The starting design was a nanobody (VHH) modelled against YxiS from Bacillales, where it lay across a largely helical surface and an adjoining loop.

Target sequence: MSRKDIEEQIIRDYERDEHMMILVFAQWCVNHDLDPHEVYLRAYPQQAANPALQQAITLTVSKDESDEILDDTLLGVLSLFGNEELAFVVTEEMQNRKKN

Starting nanobody: AVQLQASGGGFVQPGGSLRLSCAASGFLDLFNAIGWFRQAPGKEREFVSAITGFVGIRYYADSVKGRFTISRDNSKNTVYLQMNSLRAEDTATYYCARQWFTGILRYNDPGAYDVWGQGTQVTVSS

Predicted starting complex, target first:
Amino acid sequence: MSRKDIEEQIIRDYERDEHMMILVFAQWCVNHDLDPHEVYLRAYPQQAANPALQQAITLTVSKDESDEILDDTLLGVLSLFGNEELAFVVTEEMQNRKKN
Amino acid sequence: AVQLQASGGGFVQPGGSLRLSCAASGFLDLFNAIGWFRQAPGKEREFVSAITGFVGIRYYADSVKGRFTISRDNSKNTVYLQMNSLRAEDTATYYCARQWFTGILRYNDPGAYDVWGQGTQVTVSS
Repeated sequence: MSRKDIEEQIIRDYERDEHMMILVFAQWCVNHDLDPHEVYLRAYPQQAANPALQQAITLTVSKDESDEILDDTLLGVLSLFGNEELAFVVTEEMQNRKKN
Repeated sequence: AVQLQASGGGFVQPGGSLRLSCAASGFLDLFNAIGWFRQAPGKEREFVSAITGFVGIRYYADSVKGRFTISRDNSKNTVYLQMNSLRAEDTATYYCARQWFTGILRYNDPGAYDVWGQGTQVTVSS
């Protein structure tokens, strides 16, 4: 099984599992010392609490217990789910990290 | 159908190390999670560790955190449990199991896992 074949399978399965996307986002935030709740609110300031995000936050671990989540991996996942507002916010965080 | 086989058990002195392997026959979907559980005679099966297939998020029981490390080699379709600083209370039959990621809130619940391997014995004794 090639890396490309594995990545294509991941993409197909992701189209059916929003909870995986939210956990990847939340863990990426933790790995970069960001609060997933605060980052999410910047993208969606008028939304009520998101139960799937609250669930995902309980599943996050310290960055030492997570594999590195590449910036491109997160952006690809957010794009798959059409989450453009969140993608914009995380891109700003990625750019700020590079400037600093 | 996926079948799992745990291996690598053995006899070891306290303070020693072992590495267990969970090999899958067939392709392990990256949207699965693999968990390790253990059972001593007369006790219920207890959670040890789990790893998600995508992005490698790792969970540990408090009793093994800092001593055990779970990892995954996707190219070999195998999950490993590195057990260091072993103690007598780690003596048990160790099992690996698979669940779908949608059940990951229950990563520490054997009831959330639908495929189980045969166990491998770990004995820690002087």

Residues are numbered sequentially along each chain, not by an antibody scheme. All structures and effects on binding were computed by a prediction model, and none was measured.

CDR2 supplied most of the interface. Its F54, V55 and I57 covered a mostly hydrophobic patch that included target M20, L23 and V24, while G56 and R58 formed backbone hydrogen bonds with target D67 and E65, respectively. F31 of CDR1 rested on target M20, and CDR3 reached target H19, M20, L23, Q55 and L59. This design was the first lead.

## Candidate 1: F31→L + G56→K

Binder F31 had touched target M20, and G56 had bonded to the backbone of target D67. The double mutant was far less likely to bind, by the model, and was dropped. It could not be placed reliably on the target, and the effects of the two mutations could not be separated.

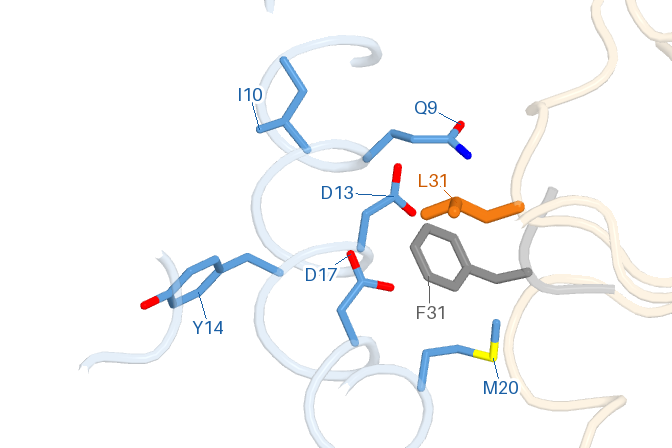
F31→L near target D13, Y14, D17 and M20, with the old side chain gray, the new one orange and target residues blue. The close-ups each come from a single predicted structure, whose polar contacts are dashed; the text follows the consensus of the predictions, so the two can differ.

## Candidate 2: V55→L

Binder V55 sat against target V24 and I69. Lengthening it to leucine was predicted to impair binding, so valine stayed. Leucine kept both partners and added a backbone hydrogen bond to target D67, but contacts shifted elsewhere, with binder F101 losing target L23. The larger residue may have altered how the nanobody was seated.

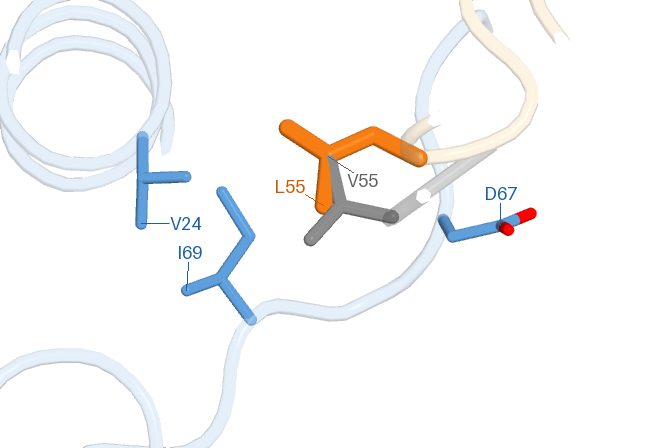
V55→L with target V24, I69 and D67.

## Candidate 3: L30→I

L30 in CDR1 had no consistent target partner. Substituting its isomer left predicted binding essentially unchanged, and the current lead stood. Isoleucine only grazed target M20, apparently too lightly to matter in this design.

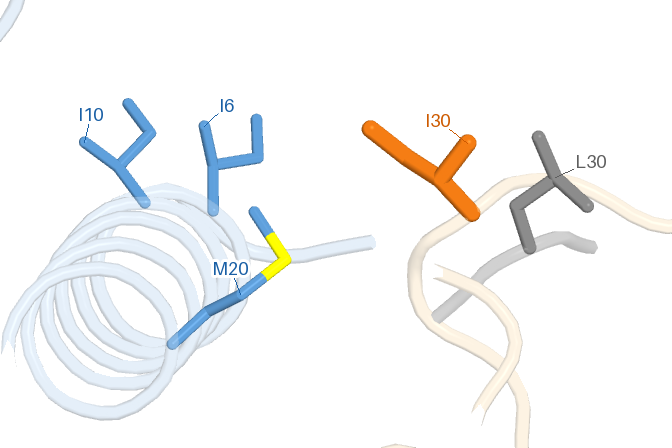
L30→I with target I6, I10 and M20.

## Candidate 4: L105→R

L105 in CDR3 lay against target Q55 and L59. Arginine here was expected to hurt and was not kept. It hydrogen-bonded to target H19 and still touched L59, but left Q55. The polar bond probably did not repay the loss of leucine's compact, nonpolar fit.

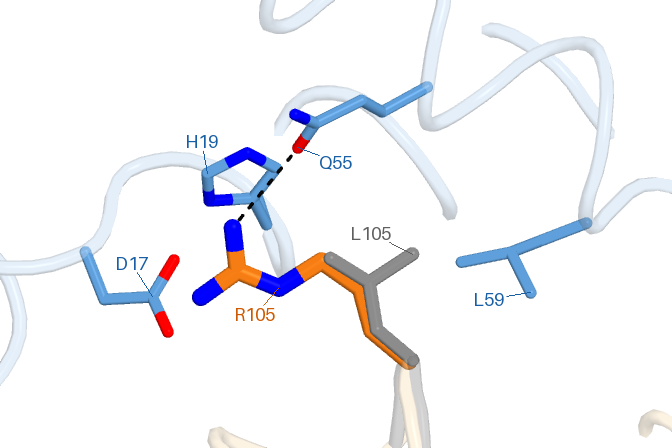
L105→R with target H19, Q55 and L59, the old binder overlaid on the new pose.

## Candidate 5: D29→S + Y59→V

Binder D29 made no lasting contact, whereas Y59 hydrogen-bonded to the backbone of target L59 and leaned on target V61. Together the mutations were predicted to impair binding severely, and both were discarded. No dependable pose emerged. Valine lacks tyrosine's reach and hydroxyl, a plausible cause, although D29→S may have contributed.

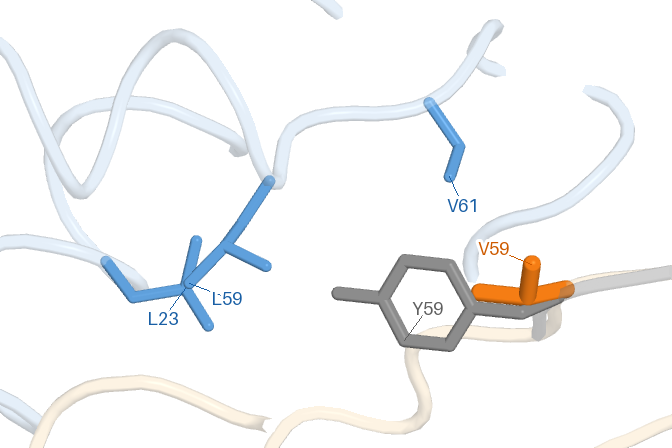
Y59→V with target L23, L59 and V61, the variant overlaid on the earlier pose.

## Candidate 6: Y59→I + Y107→I

Both binder tyrosines met target L59, Y59 through a hydrogen bond and Y107 through packing. The model rated the isoleucine pair much less likely to bind, so the tyrosines remained. The resulting pose was uncertain. Hydrophobicity alone seemed insufficient at one or both positions.

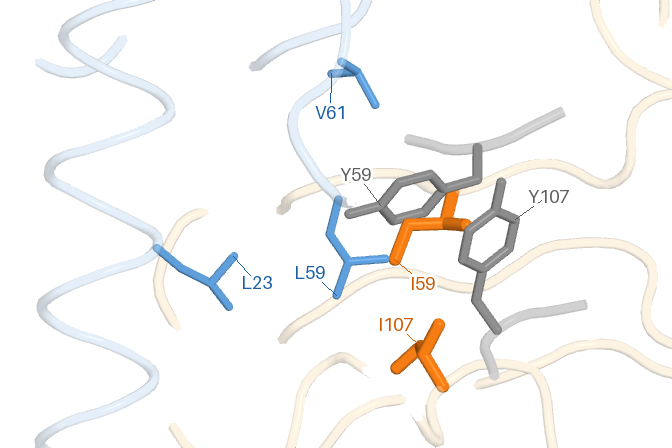
Y59→I + Y107→I with target L23, L59 and V61.

## Candidate 7: G56→E

Glutamate replaced binder G56, the backbone partner of target D67. This was expected to hurt greatly and was rejected. The model found no reliable arrangement of the complex. Repulsion from the acidic D67 may have compounded the difficulty of fitting a side chain where there had been none.

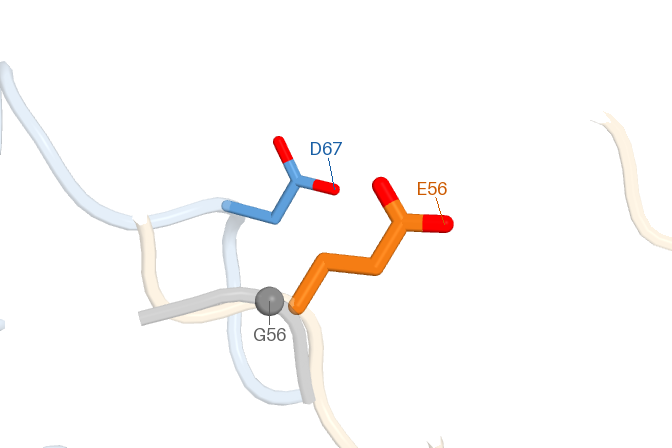
G56→E beside target D67.

## Candidate 8: R58→K + F101→L

Binder R58 paired with the backbone of target E65 and formed a salt bridge to D67, while binder F101 covered target H19, M20 and L23. The candidate was less likely to bind, by the model, and was set aside. Lysine preserved both polar interactions, but leucine reached only M20. Reduced packing could explain the result, though lysine could not be cleared of a role.

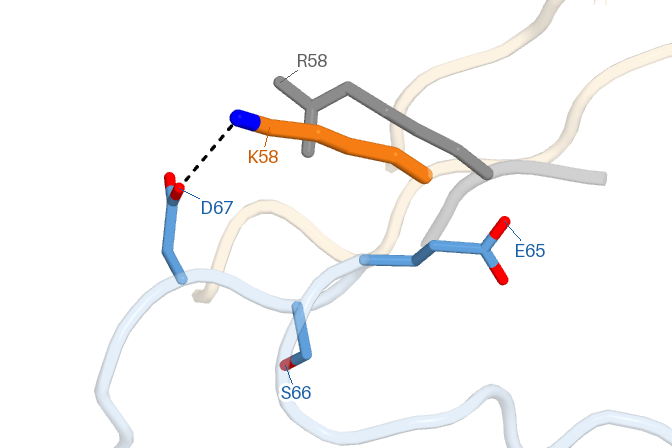
R58→K with target E65, S66 and D67.

## Candidate 9: G56→Y

An aromatic ring was added at binder G56, which had held target D67 through its backbone. The mutation was predicted to impair binding and was not adopted. Tyrosine lay against D67, but the hydrogen bond disappeared and binder F101 lost target L23, suggesting that the ring disturbed the close approach of the backbones.

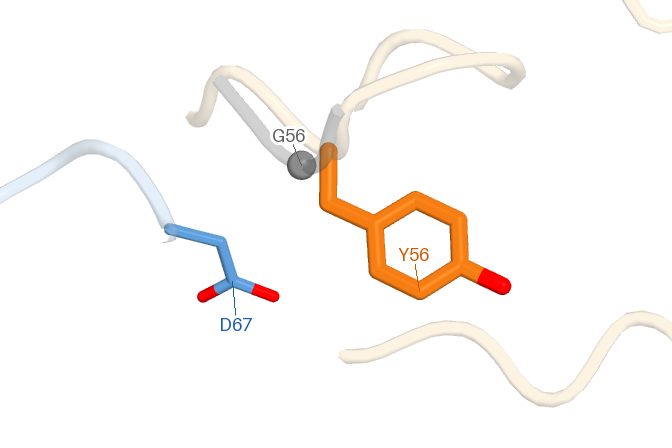
G56→Y beside target D67.

## Candidate 10: F31→Y

This mutation added a hydroxyl to binder F31, whose ring touched target M20. It was predicted to improve binding and entered the current lead. Tyrosine retained M20, extended to target R16 and D17, and hydrogen-bonded to D17. Binder Y59 also gained packing against target L59. The hydroxyl probably suited the polar rim of the hydrophobic patch.

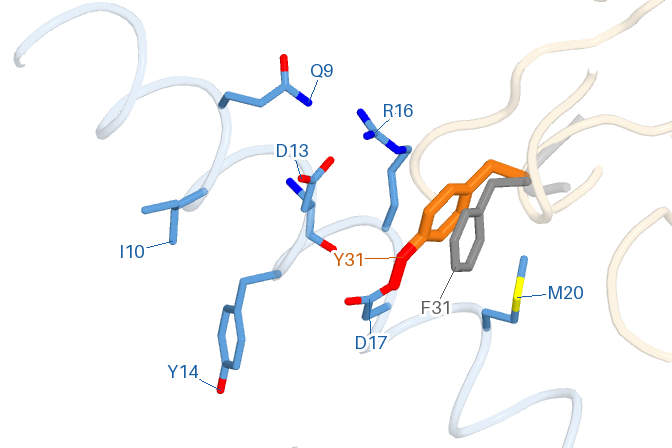
F31→Y with target R16, D17 and M20.

## Candidate 11: R58→K

In the current lead, R58 packed against target E65, bonded to its backbone and formed a salt bridge with D67. Lysine alone was expected to hurt badly, so arginine was retained. No trustworthy pose was obtained. Since the charge was conserved, arginine's broad, hydrogen-bonding guanidinium group probably mattered.

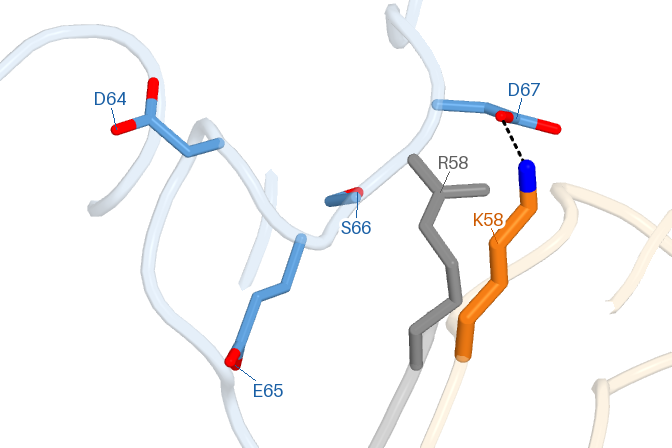
R58→K with target D64, E65, S66 and D67.

## Candidate 12: G56→S

Serine put a small polar side chain on binder G56, opposite target D67. By the model, binding became less likely, and glycine stayed. The backbone hydrogen bond survived and serine added contact with D67, so the contacts did not explain the decline.

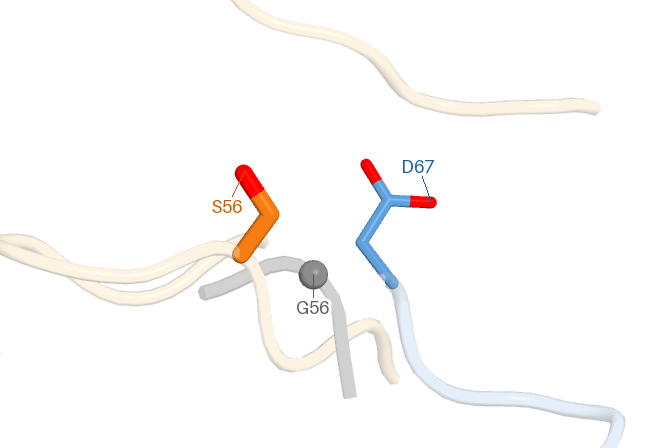
G56→S beside target D67.

## Candidate 13: L30→I

With Y31 now beside it, binder L30 brushed target M20. Isoleucine was expected to help this time and joined Y31 in the current lead. It made fuller contact with M20 than in candidate 3, suggesting that its value depended on the neighbouring tyrosine.

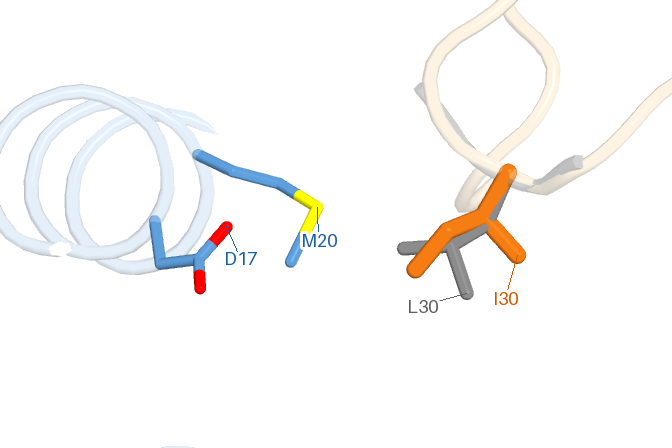
L30→I with target D17 and M20.

## Candidate 14: G56→Y

Tyrosine again replaced binder G56, still bonded to target D67, now in the design carrying I30 and Y31. It was predicted to impair binding sharply and was discarded. Packing on D67 replaced the hydrogen bond, and binder R58 and Y60 both lost their packing against target E65. The disturbance appeared to spread along the strand.

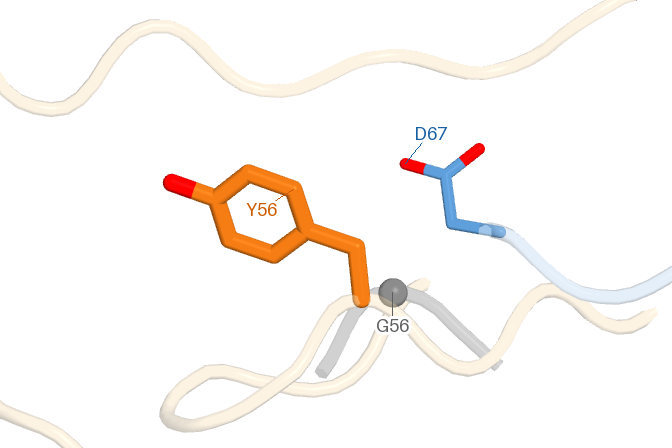
G56→Y next to target D67.

## Candidate 15: G103→F

The backbone of G103 in CDR3 hydrogen-bonded to target Q55. With phenylalanine there, the nanobody was far less likely to bind, by the model, and the current lead was unchanged. The ring met target H19, but the Q55 bond was lost, as was contact between binder F101 and target R16. The added bulk may have reshaped the loop.

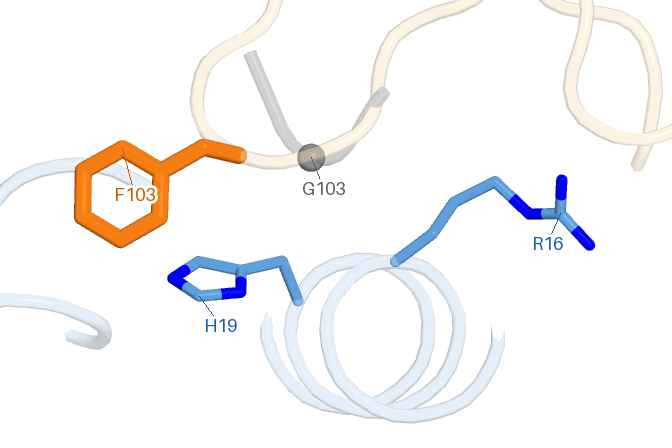
G103→F with target R16 and H19.

## Candidate 16: I30→V + G53→W

Binder I30 rested on target M20, while G53 in CDR2 had no regular partner. The pair was predicted to improve binding, and both were carried forward. Valine kept M20, tryptophan formed no persistent target contact, and binder F101 lost target R16. These contacts did not account for the gain, and neither mutation could be credited alone.

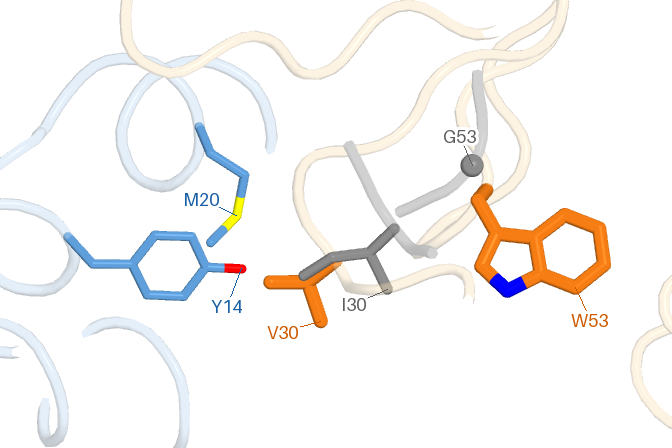
I30→V + G53→W with target Y14 and M20.

## Candidate 17: I104→T

In the current lead, I104 of CDR3 touched target Q55 and L59. Threonine was expected to make little difference and was not taken up. It gave up L59 but hydrogen-bonded to Q55, plausibly an even exchange of packing for a polar bond.

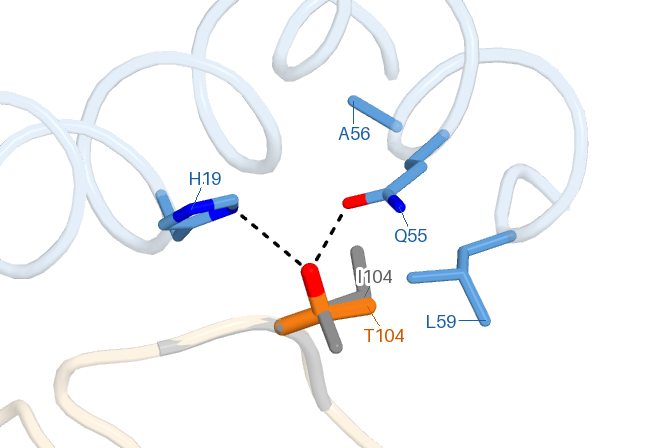
I104→T with target H19, Q55, A56 and L59.

## Candidate 18: G56→A

Alanine added just a methyl group to binder G56 at its backbone pairing with target D67. The mutation was expected to hurt substantially and was rejected. Alanine kept the bond and touched D67, but binder R58 lost its packing against target E65. Because small and large replacements all fared poorly, this position may need a backbone shape that glycine adopts most easily.

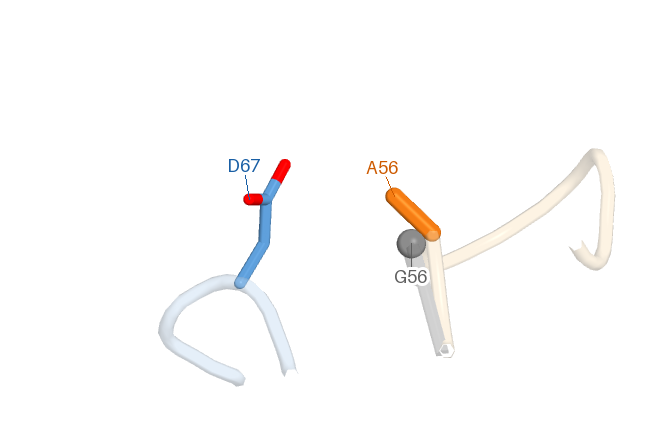
G56→A beside target D67.

## The final design

The best design was candidate 16, which differed from the start by L30→V + F31→Y + G53→W. By the model, it was far more likely to bind than the starting nanobody, and its interface was predicted with confidence.

Final nanobody: AVQLQASGGGFVQPGGSLRLSCAASGFLDVYNAIGWFRQAPGKEREFVSAITWFVGIRYYADSVKGRFTISRDNSKNTVYLQMNSLRAEDTATYYCARQWFTGILRYNDPGAYDVWGQGTQVTVSS

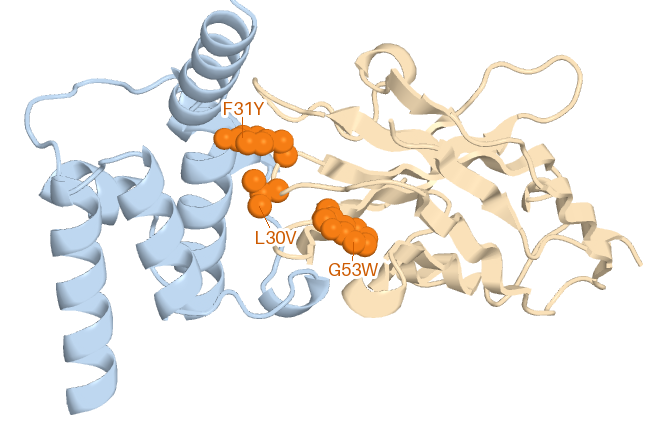
The final complex, with the target pale blue, the binder pale orange and side chains that differ from the start as orange spheres.

## What the predictions favored

The predictions favored a hydrophobic CDR2 core, with F54, V55 and I57 covering target M20, L23, V24 and their neighbours. Beside it, the binder paired backbones with the target's acidic loop, preferring glycine at 56 and arginine at 58, and framework R72 added a salt bridge to target D67. Binder Y59 and Y107 held target L59 and were best retained, though they were changed only in double mutants.

Around target M20, the favored binder carried a β-branched nonpolar residue at 30, tyrosine at 31 and phenylalanine at 101. The hydrogen bond from Y31 to target D17 was absent from the final model, and binder W53 was supported only together with V30. In CDR3, position 104 tolerated either isoleucine or threonine.

The predictions argued against every side chain tried at binder position 56, extra bulk at 55 or 103, lysine at 58 and arginine at 105. Overall, they favored refining the rim of the site while preserving the close backbone fit of CDR2.